Researcher: The target is the transcription antitermination protein NusB from Alteromonas mediterranea.

Target sequence: MKVSARRKARELALQGVYSWQMSHNDIQQVELALATSNDMQKVDMAYFQALLRGVAHNASKLDATIKPYLGRLPEELDAIEKAILRIATLELTERIDVPYRVIINEAIELAKAFGAEESHKFINGALDKAVRTLRKDERD

Starting binder: SIEEGFKRDVEIVIKYFRRDVEEILENPSLSGEEIVENLEFATEDLIQDLKILIKVFEEELRQ

Modelled complex:
């Protein structure tokens, strides 16, 4: 079963956002490093670039948007959880062409694949609260 | 209802898939090979999104 080009783009964007958060490199350096060390053939490049660059340019705004729903201090987030939440928040605010249920599911799958054992439960709880405001027209 | 939410999400996914197909077919810069490749990507994304929607629907029904 093939992994979709968008799922691959999200996985790569997570790696990029995590690298960007943990380094002094600018986003162009992170993007180049990813492109040279990964098979980009089956990746939705536009979607990947939109996620990576969108998070880097808007990180503080994305953090402020999700903060009311965390139930923790922002400092208590590990770097993978923070990266996943930034990507998902960007998608919830900018990708009306993607149902919120898909965005949340993909964030949970990233947390299961790359996060700590309980990260997916935390992320699910935060995003479930956030969509009540961010996607209220989609929730009847 | 859970059923209405599922129907709405499917409609969203199909609407944007149709728009993606139109944009690909109307893009004068794409070769025939590139058109096919982009249609394959759009189709794979549609299928994945529908599978996710069915999975989430099943989970919601169990609650």
């Amino acid at each position: 079963m093939k992994v979709s080009a968008r799922r691959k783009a999200r996985e790569l964007a997570l790696q990029g956002v995590y690298s960007w958060q943990m380094s002094h490199n600018d986003i162009q350096q992170v993007e180049l490093a990813l492109a040279t060390s990964n098979d980009m053939q089956k990746v939705d490049m536009a979607y990947f670039q939109a996620l990576l660059r969108g998070v880097a340019h808007n990180a503080s705004k994305l953090d402020a948007t999700i903060k009311p729903y965390l139930g923790r201090l922002p400092e208590e987030l590990d770097a993978i959880e923070k990266a996943i939440l930034r990507i998902a928040t960007l998608e919830l605010t900018e990708r009306i062409d993607v149902p919120y249920r898909v965005i949340i599911n993909e964030a949970i799958e990233l947390a299961k694949a790359f996060g700590a054992e309980e990260s997916h439960k935390f992320i699910n709880g935060a995003l479930d609260k956030a969509v009540r405001t961010l996607r209220k027209d989609e929730r009847d | 209802s859970i059923e209405e939410g599922f129907k709405r999400d499917v409609e969203i996914v199909i609407k944007y898939f149709r728009r993606d197909v139109e944009e690909i077919l109307e893009n004068p810069s794409l070769s025939g090979e590139e058109i096919v490749e982009n249609l394959e990507f759009a189709t794979e994304d549609l299928i994945q999104d529908l599978k996710i929607l069915i999975k989430v629907f099943e989970e919601e029904l169990r609650q």

Modeller: Every structure and outcome here comes from computation rather than measurement.

Researcher: Does the binder mutation D49E improve binding to the target?

Modeller: No, predicted binding is about the same. In the binder's second helix, D49 rests against target V102. The longer glutamate keeps that contact and adds a salt bridge to target R6, but with no clear benefit, so the starting design remains the incumbent.

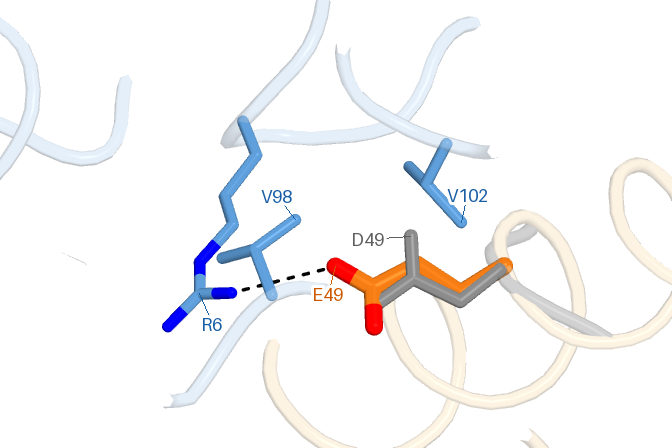
D49E, with the old side chain in gray, the new one in orange, and target R6, V98 and V102 in blue. Here and below, any dashes link polar atoms that lie close in one sampled model; some don't hold up in repeat predictions, and the text doesn't count them.

Researcher: Assume F41Y is introduced. Is binding predicted to drop?

Modeller: No, it is predicted to stay level. F41, in helix 2, lies against target A5 and K42. Tyrosine exchanges that packing for a hydrogen bond to the backbone of target Q41. The trade appears roughly even, and the incumbent stays.

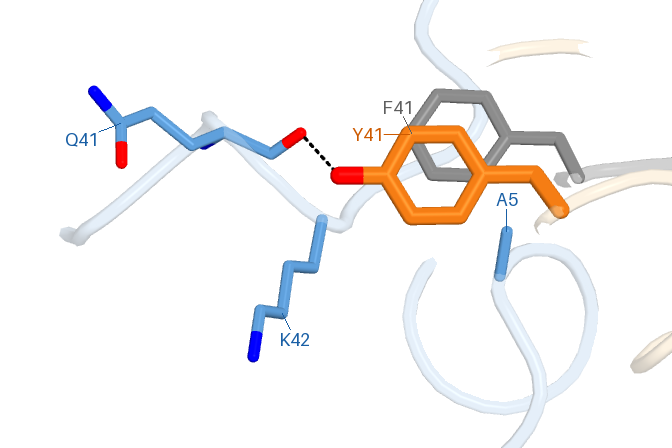
F41Y with target A5, Q41 and K42.

Researcher: Tell me whether E60L leaves binding better or worse than the incumbent's.

Modeller: Far worse, by prediction. E60, late in helix 2, forms a salt bridge with target R101, which leucine cannot do. The mutant has no reliable modelled placement on the target, so its contacts are unknown, but the charge pair may be an anchor. E60 stays.

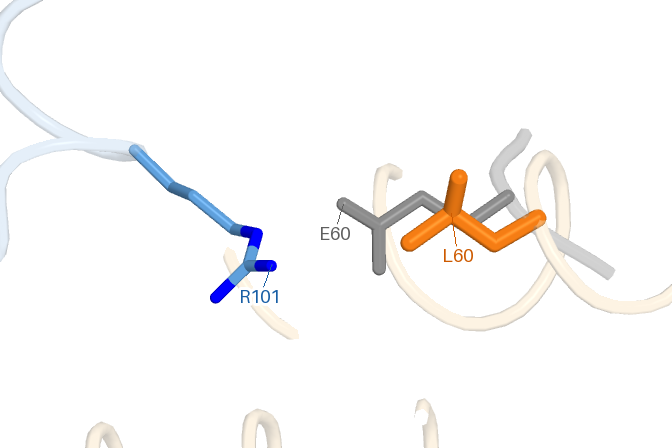
E60L with target R101.

Researcher: Is the L53A design an improvement?

Modeller: No, it is a large predicted regression. L53, in helix 2, sits against target V102. With alanine, how the binder docks becomes uncertain. A methyl group is probably too small to maintain this hydrophobic contact, and the leucine is kept.

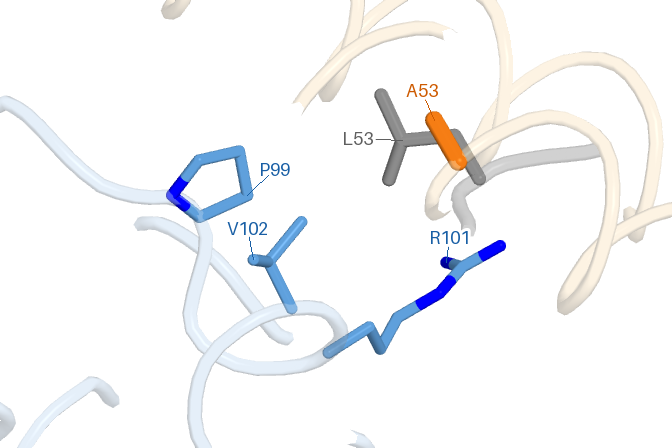
L53A with target P99, R101 and V102.

Researcher: Suppose A42Q goes in. Is binding expected to fall?

Modeller: No, it is expected to rise. Neither alanine nor glutamine at this helix 2 position touches the target consistently, so direct contacts don't explain the gain. The A42Q design becomes the incumbent.

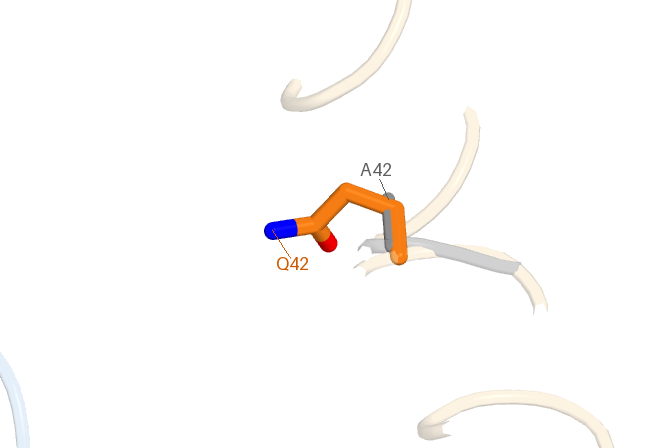
A42Q, with no target residue close enough to be drawn.

Researcher: Does D45E bind better or worse than that incumbent?

Modeller: Worse, in the prediction. From helix 2, D45 hydrogen-bonds to target S4 and the backbone of A5 and R6, and forms a salt bridge with R6. Glutamate keeps the backbone bonds but loses the S4 bond and the bridge. Binder F41, E44 and D49 also lose interactions with target K42, K2 and V102, respectively. The charge is unchanged, so the extra length is the likely problem. The mutation is discarded.

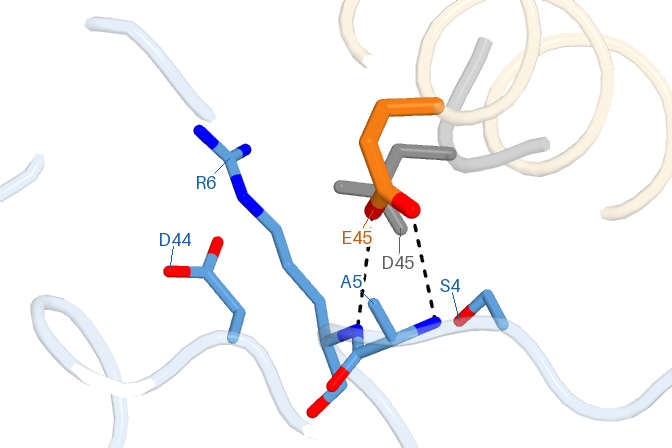
D45E with target S4, A5, R6 and D44.

Researcher: Does D45N represent an improvement?

Modeller: Yes, a predicted improvement. Binder D45 sits close to target D44, another negative charge. Asparagine is similar in size but neutral, and donates a hydrogen bond to that aspartate. It keeps the packing and backbone bond with target R6, while giving up the salt bridge and the bonds to S4 and A5. Binder E44 also gains contact with target S4. Replacing repulsion with a hydrogen bond plausibly outweighs the losses. The incumbent now carries A42Q and D45N.

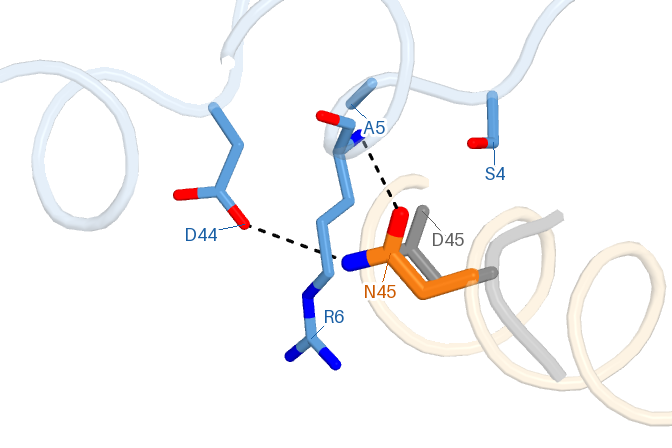
D45N with target S4, A5, R6 and D44.

Researcher: If Q48F is added, is binding predicted to drop?

Modeller: Yes, it is predicted to drop sharply. Q48, in helix 2, touches target S4, whereas phenylalanine spreads across target M1, S4, R7 and E106. Meanwhile, binder E44 loses its packing against target K2 and S4 and its salt bridge to K2. The ring may disturb the fit around the target's N-terminus in this design, despite touching more of it. The incumbent stands.

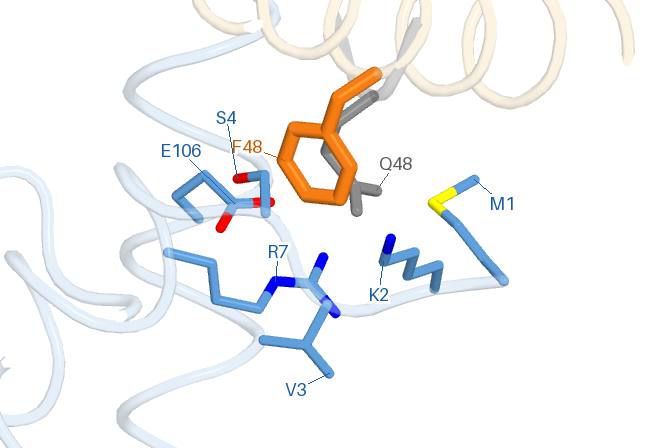
Q48F with target M1, K2, S4, R7 and E106.

Researcher: Is the binder better or worse off with E60Y?

Modeller: Its predicted binding is far worse. The salt bridge to target R101 disappears, and tyrosine finds no lasting partner. Binder V56 also loses contact with target R101, and binder I12 with target P99. Since leucine and tyrosine both fare badly, the negative charge seems to be what matters. E60 is retained.

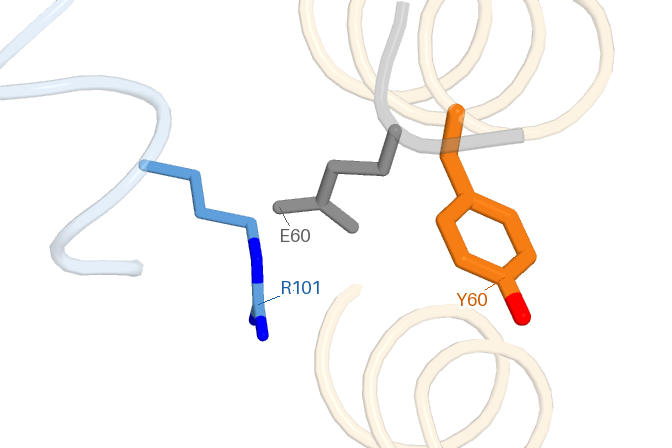
E60Y with target R101.

Researcher: Does R8P improve on the incumbent?

Modeller: No, it is a severe predicted regression. In helix 1, R8 lies against target E138, hydrogen-bonds to its backbone and forms a salt bridge with target D140. Proline does none of this, and binder F41 and E44 lose their hold on target K42 and K2. Lacking a backbone NH, proline may also disrupt the helix. R8 stays.

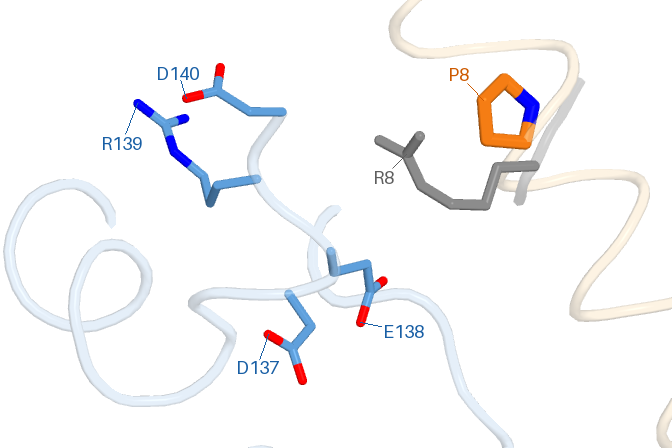
R8P with target D137, E138, R139 and D140.

Researcher: Assume I2M is introduced. Does predicted binding weaken?

Modeller: No, it is predicted to hold about level. At the beginning of helix 1, neither isoleucine nor methionine engages the target steadily, which fits the lack of effect. The incumbent is unchanged.

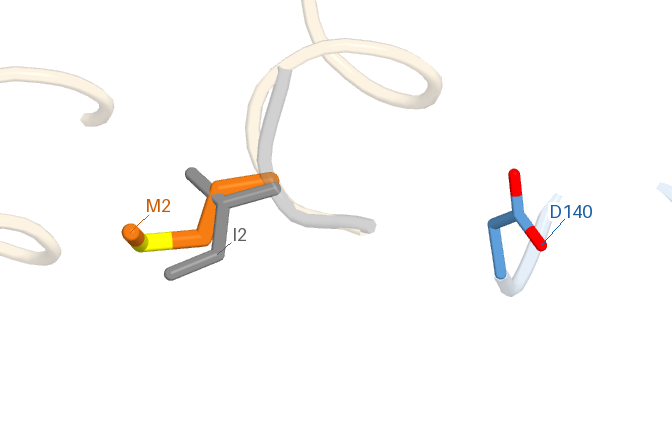
I2M with target D140.

Researcher: Tell me whether R8N comes out better or worse.

Modeller: Worse, as modelled. Asparagine is short and neutral, and keeps none of arginine's contacts with target E138 and D140. Binder E44 also stops packing against target K2. Both substitutions suggest that arginine's reach and charge count here, with proline's heavier penalty perhaps reflecting backbone strain. The incumbent keeps R8.

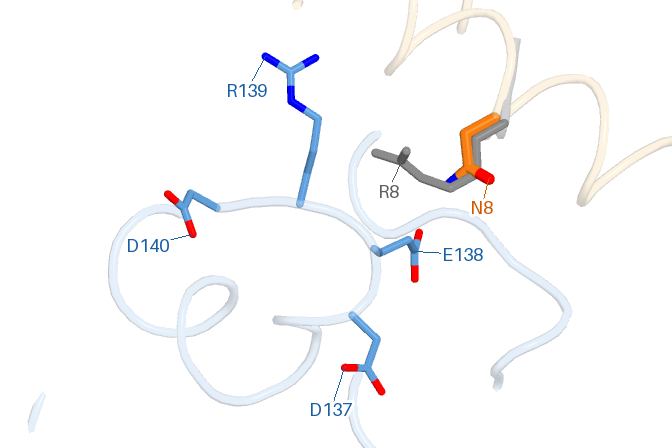
R8N with target D137, E138, R139 and D140.

Researcher: Is a design combining Y16R, N45Y and Q48K an improvement?

Modeller: No, predicted binding is far worse. Y16, in helix 1, rests on target I96 and D97; arginine keeps the D97 contact and bonds to its backbone, but loses I96. Binder Y45 touches and hydrogen-bonds to target R6, but lacks asparagine's bond to target D44. Binder K48 gives up target S4 and brings a positive charge near target R7. Binder F41 and E44 also lose contact with target K42 and K2. Several of these changes could hurt, so no single mutation can be blamed. None is carried forward.

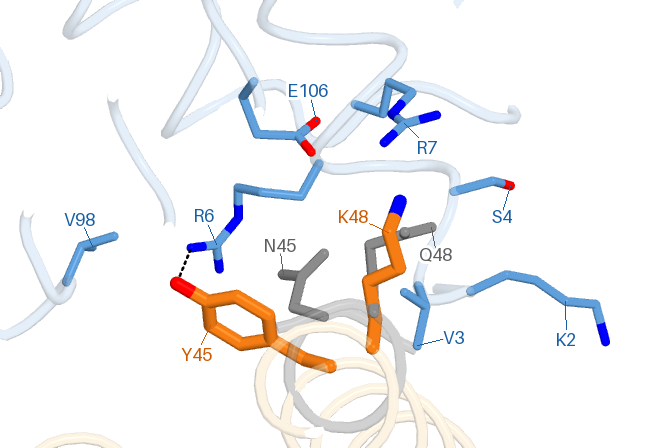
N45Y and Q48K with target residues including S4, R6 and R7.

Researcher: With E44Q, is binding expected to drop?

Modeller: No, it is expected to stay much the same. In helix 2, E44 touches target K2 and S4 and forms a salt bridge with K2. Glutamine retains only the S4 contact. That bridge therefore looks dispensable, and its loss alone is unlikely to explain the earlier regressions. The incumbent stays.

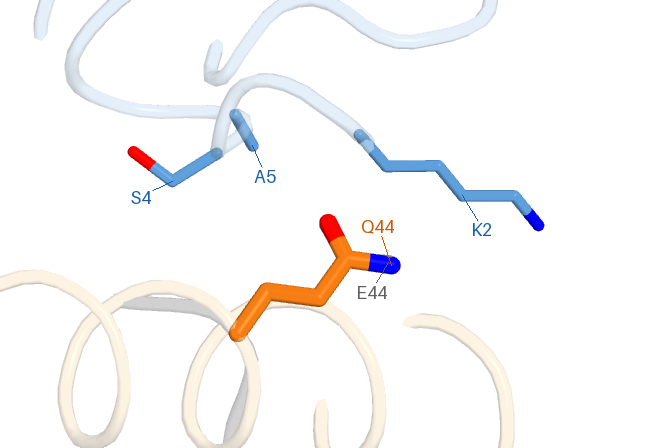
E44Q with target K2, S4 and A5.

Researcher: Does Y16H leave binding better or worse?

Modeller: Worse, according to the prediction. Histidine stays against target D97 and adds hydrogen bonds to it, including to its backbone, but loses tyrosine's contact with target I96. The larger ring's packing may be worth more than polar bonds that must compete with water. Y16 is kept.

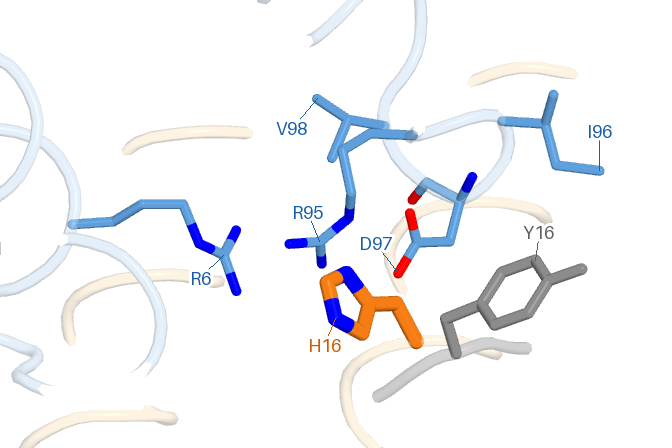
Y16H with target residues including I96, D97 and V98.

Researcher: Do F41I, L46A and Q48F together improve binding?

Modeller: Yes, they give a predicted improvement. All lie in helix 2. In the incumbent, F41 touches target A5, K42, V43 and D44, while isoleucine keeps only D44. Binder position 46 has no persistent target contact before or after. Binder F48 keeps glutamine's contact with target S4 and adds M1 and R7, while binder E44 loses its S4 contact.

Q48F alone is far worse in the predictions, so one or both of its companions make the difference. Here the ring no longer touches target E106, and binder E44 keeps target K2. Smaller side chains nearby may let the helix settle in a way that accommodates the ring, but their roles can't be separated. This design becomes the incumbent.

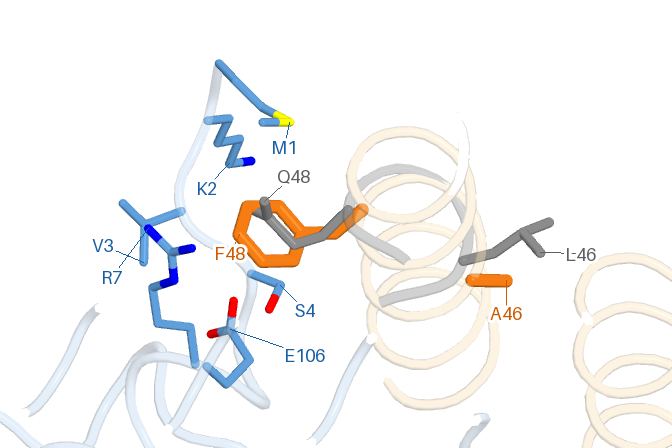
Q48F and L46A with target M1, K2, S4, R7 and E106.

Researcher: Suppose P28S is added. Is binding predicted to fall?

Modeller: No, it is predicted to remain about equal. This position is in a binder loop, where neither residue makes steady contact with the target. Binder R8 loses its salt bridge to target D140, a distant change that the contacts don't explain. The mutation is not adopted.

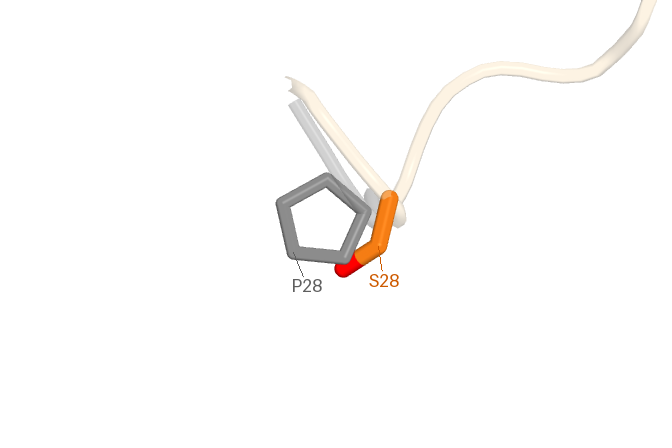
P28S, with no target residue near enough to be shown.

Researcher: Which design is best overall?

Modeller: The one carrying F41I, A42Q, D45N, L46A and Q48F. It is predicted to bind far better than the starting design, and its interface is modelled with confidence.

Final binder: SIEEGFKRDVEIVIKYFRRDVEEILENPSLSGEEIVENLEIQTENAIFDLKILIKVFEEELRQ

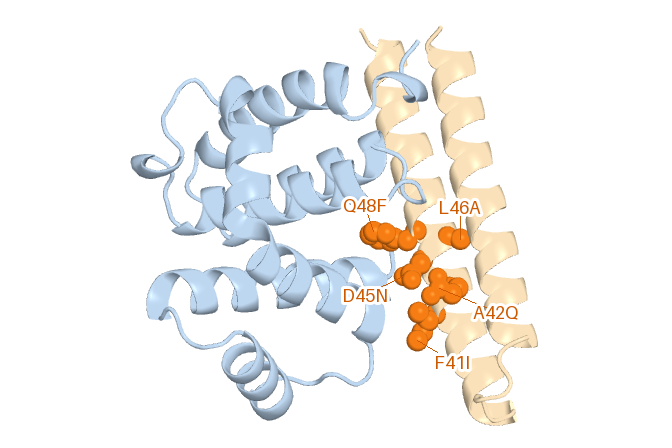
The final complex, with the target in pale blue, the binder in pale orange and the side chains that differ from the start as orange spheres.

Researcher: What does this target want from a binder?

Modeller: The predictions favor a hydrophobic center flanked by matched charges. Binder I12, V13, I52 and L53 cover the patch around target P99 and V102, and position 53 appears to need more bulk than alanine offers. Tyrosine is favored at binder position 16, against target I96 and D97. Around that center, they favor glutamate at 60 for target R101 and arginine at 8 for target E138 and D140. Binder D9 and K55 also pair with target R101 and E109, though no mutation tests them.

Near the target's N-terminus, the predictions favor a compact, neutral amide at binder position 45, able to bond with target D44 and the backbone of R6. Phenylalanine at 48 is favored only in the design that also has I41 and A46, and binder Q42 helps for reasons the contacts don't reveal.

They argue against removing the charge at binder positions 8 or 60, shrinking 53, lengthening 45, or trading the packing at 16 for hydrogen bonds. An added contact does not by itself improve predicted binding, so it should be weighed against what the rest of the interface gives up.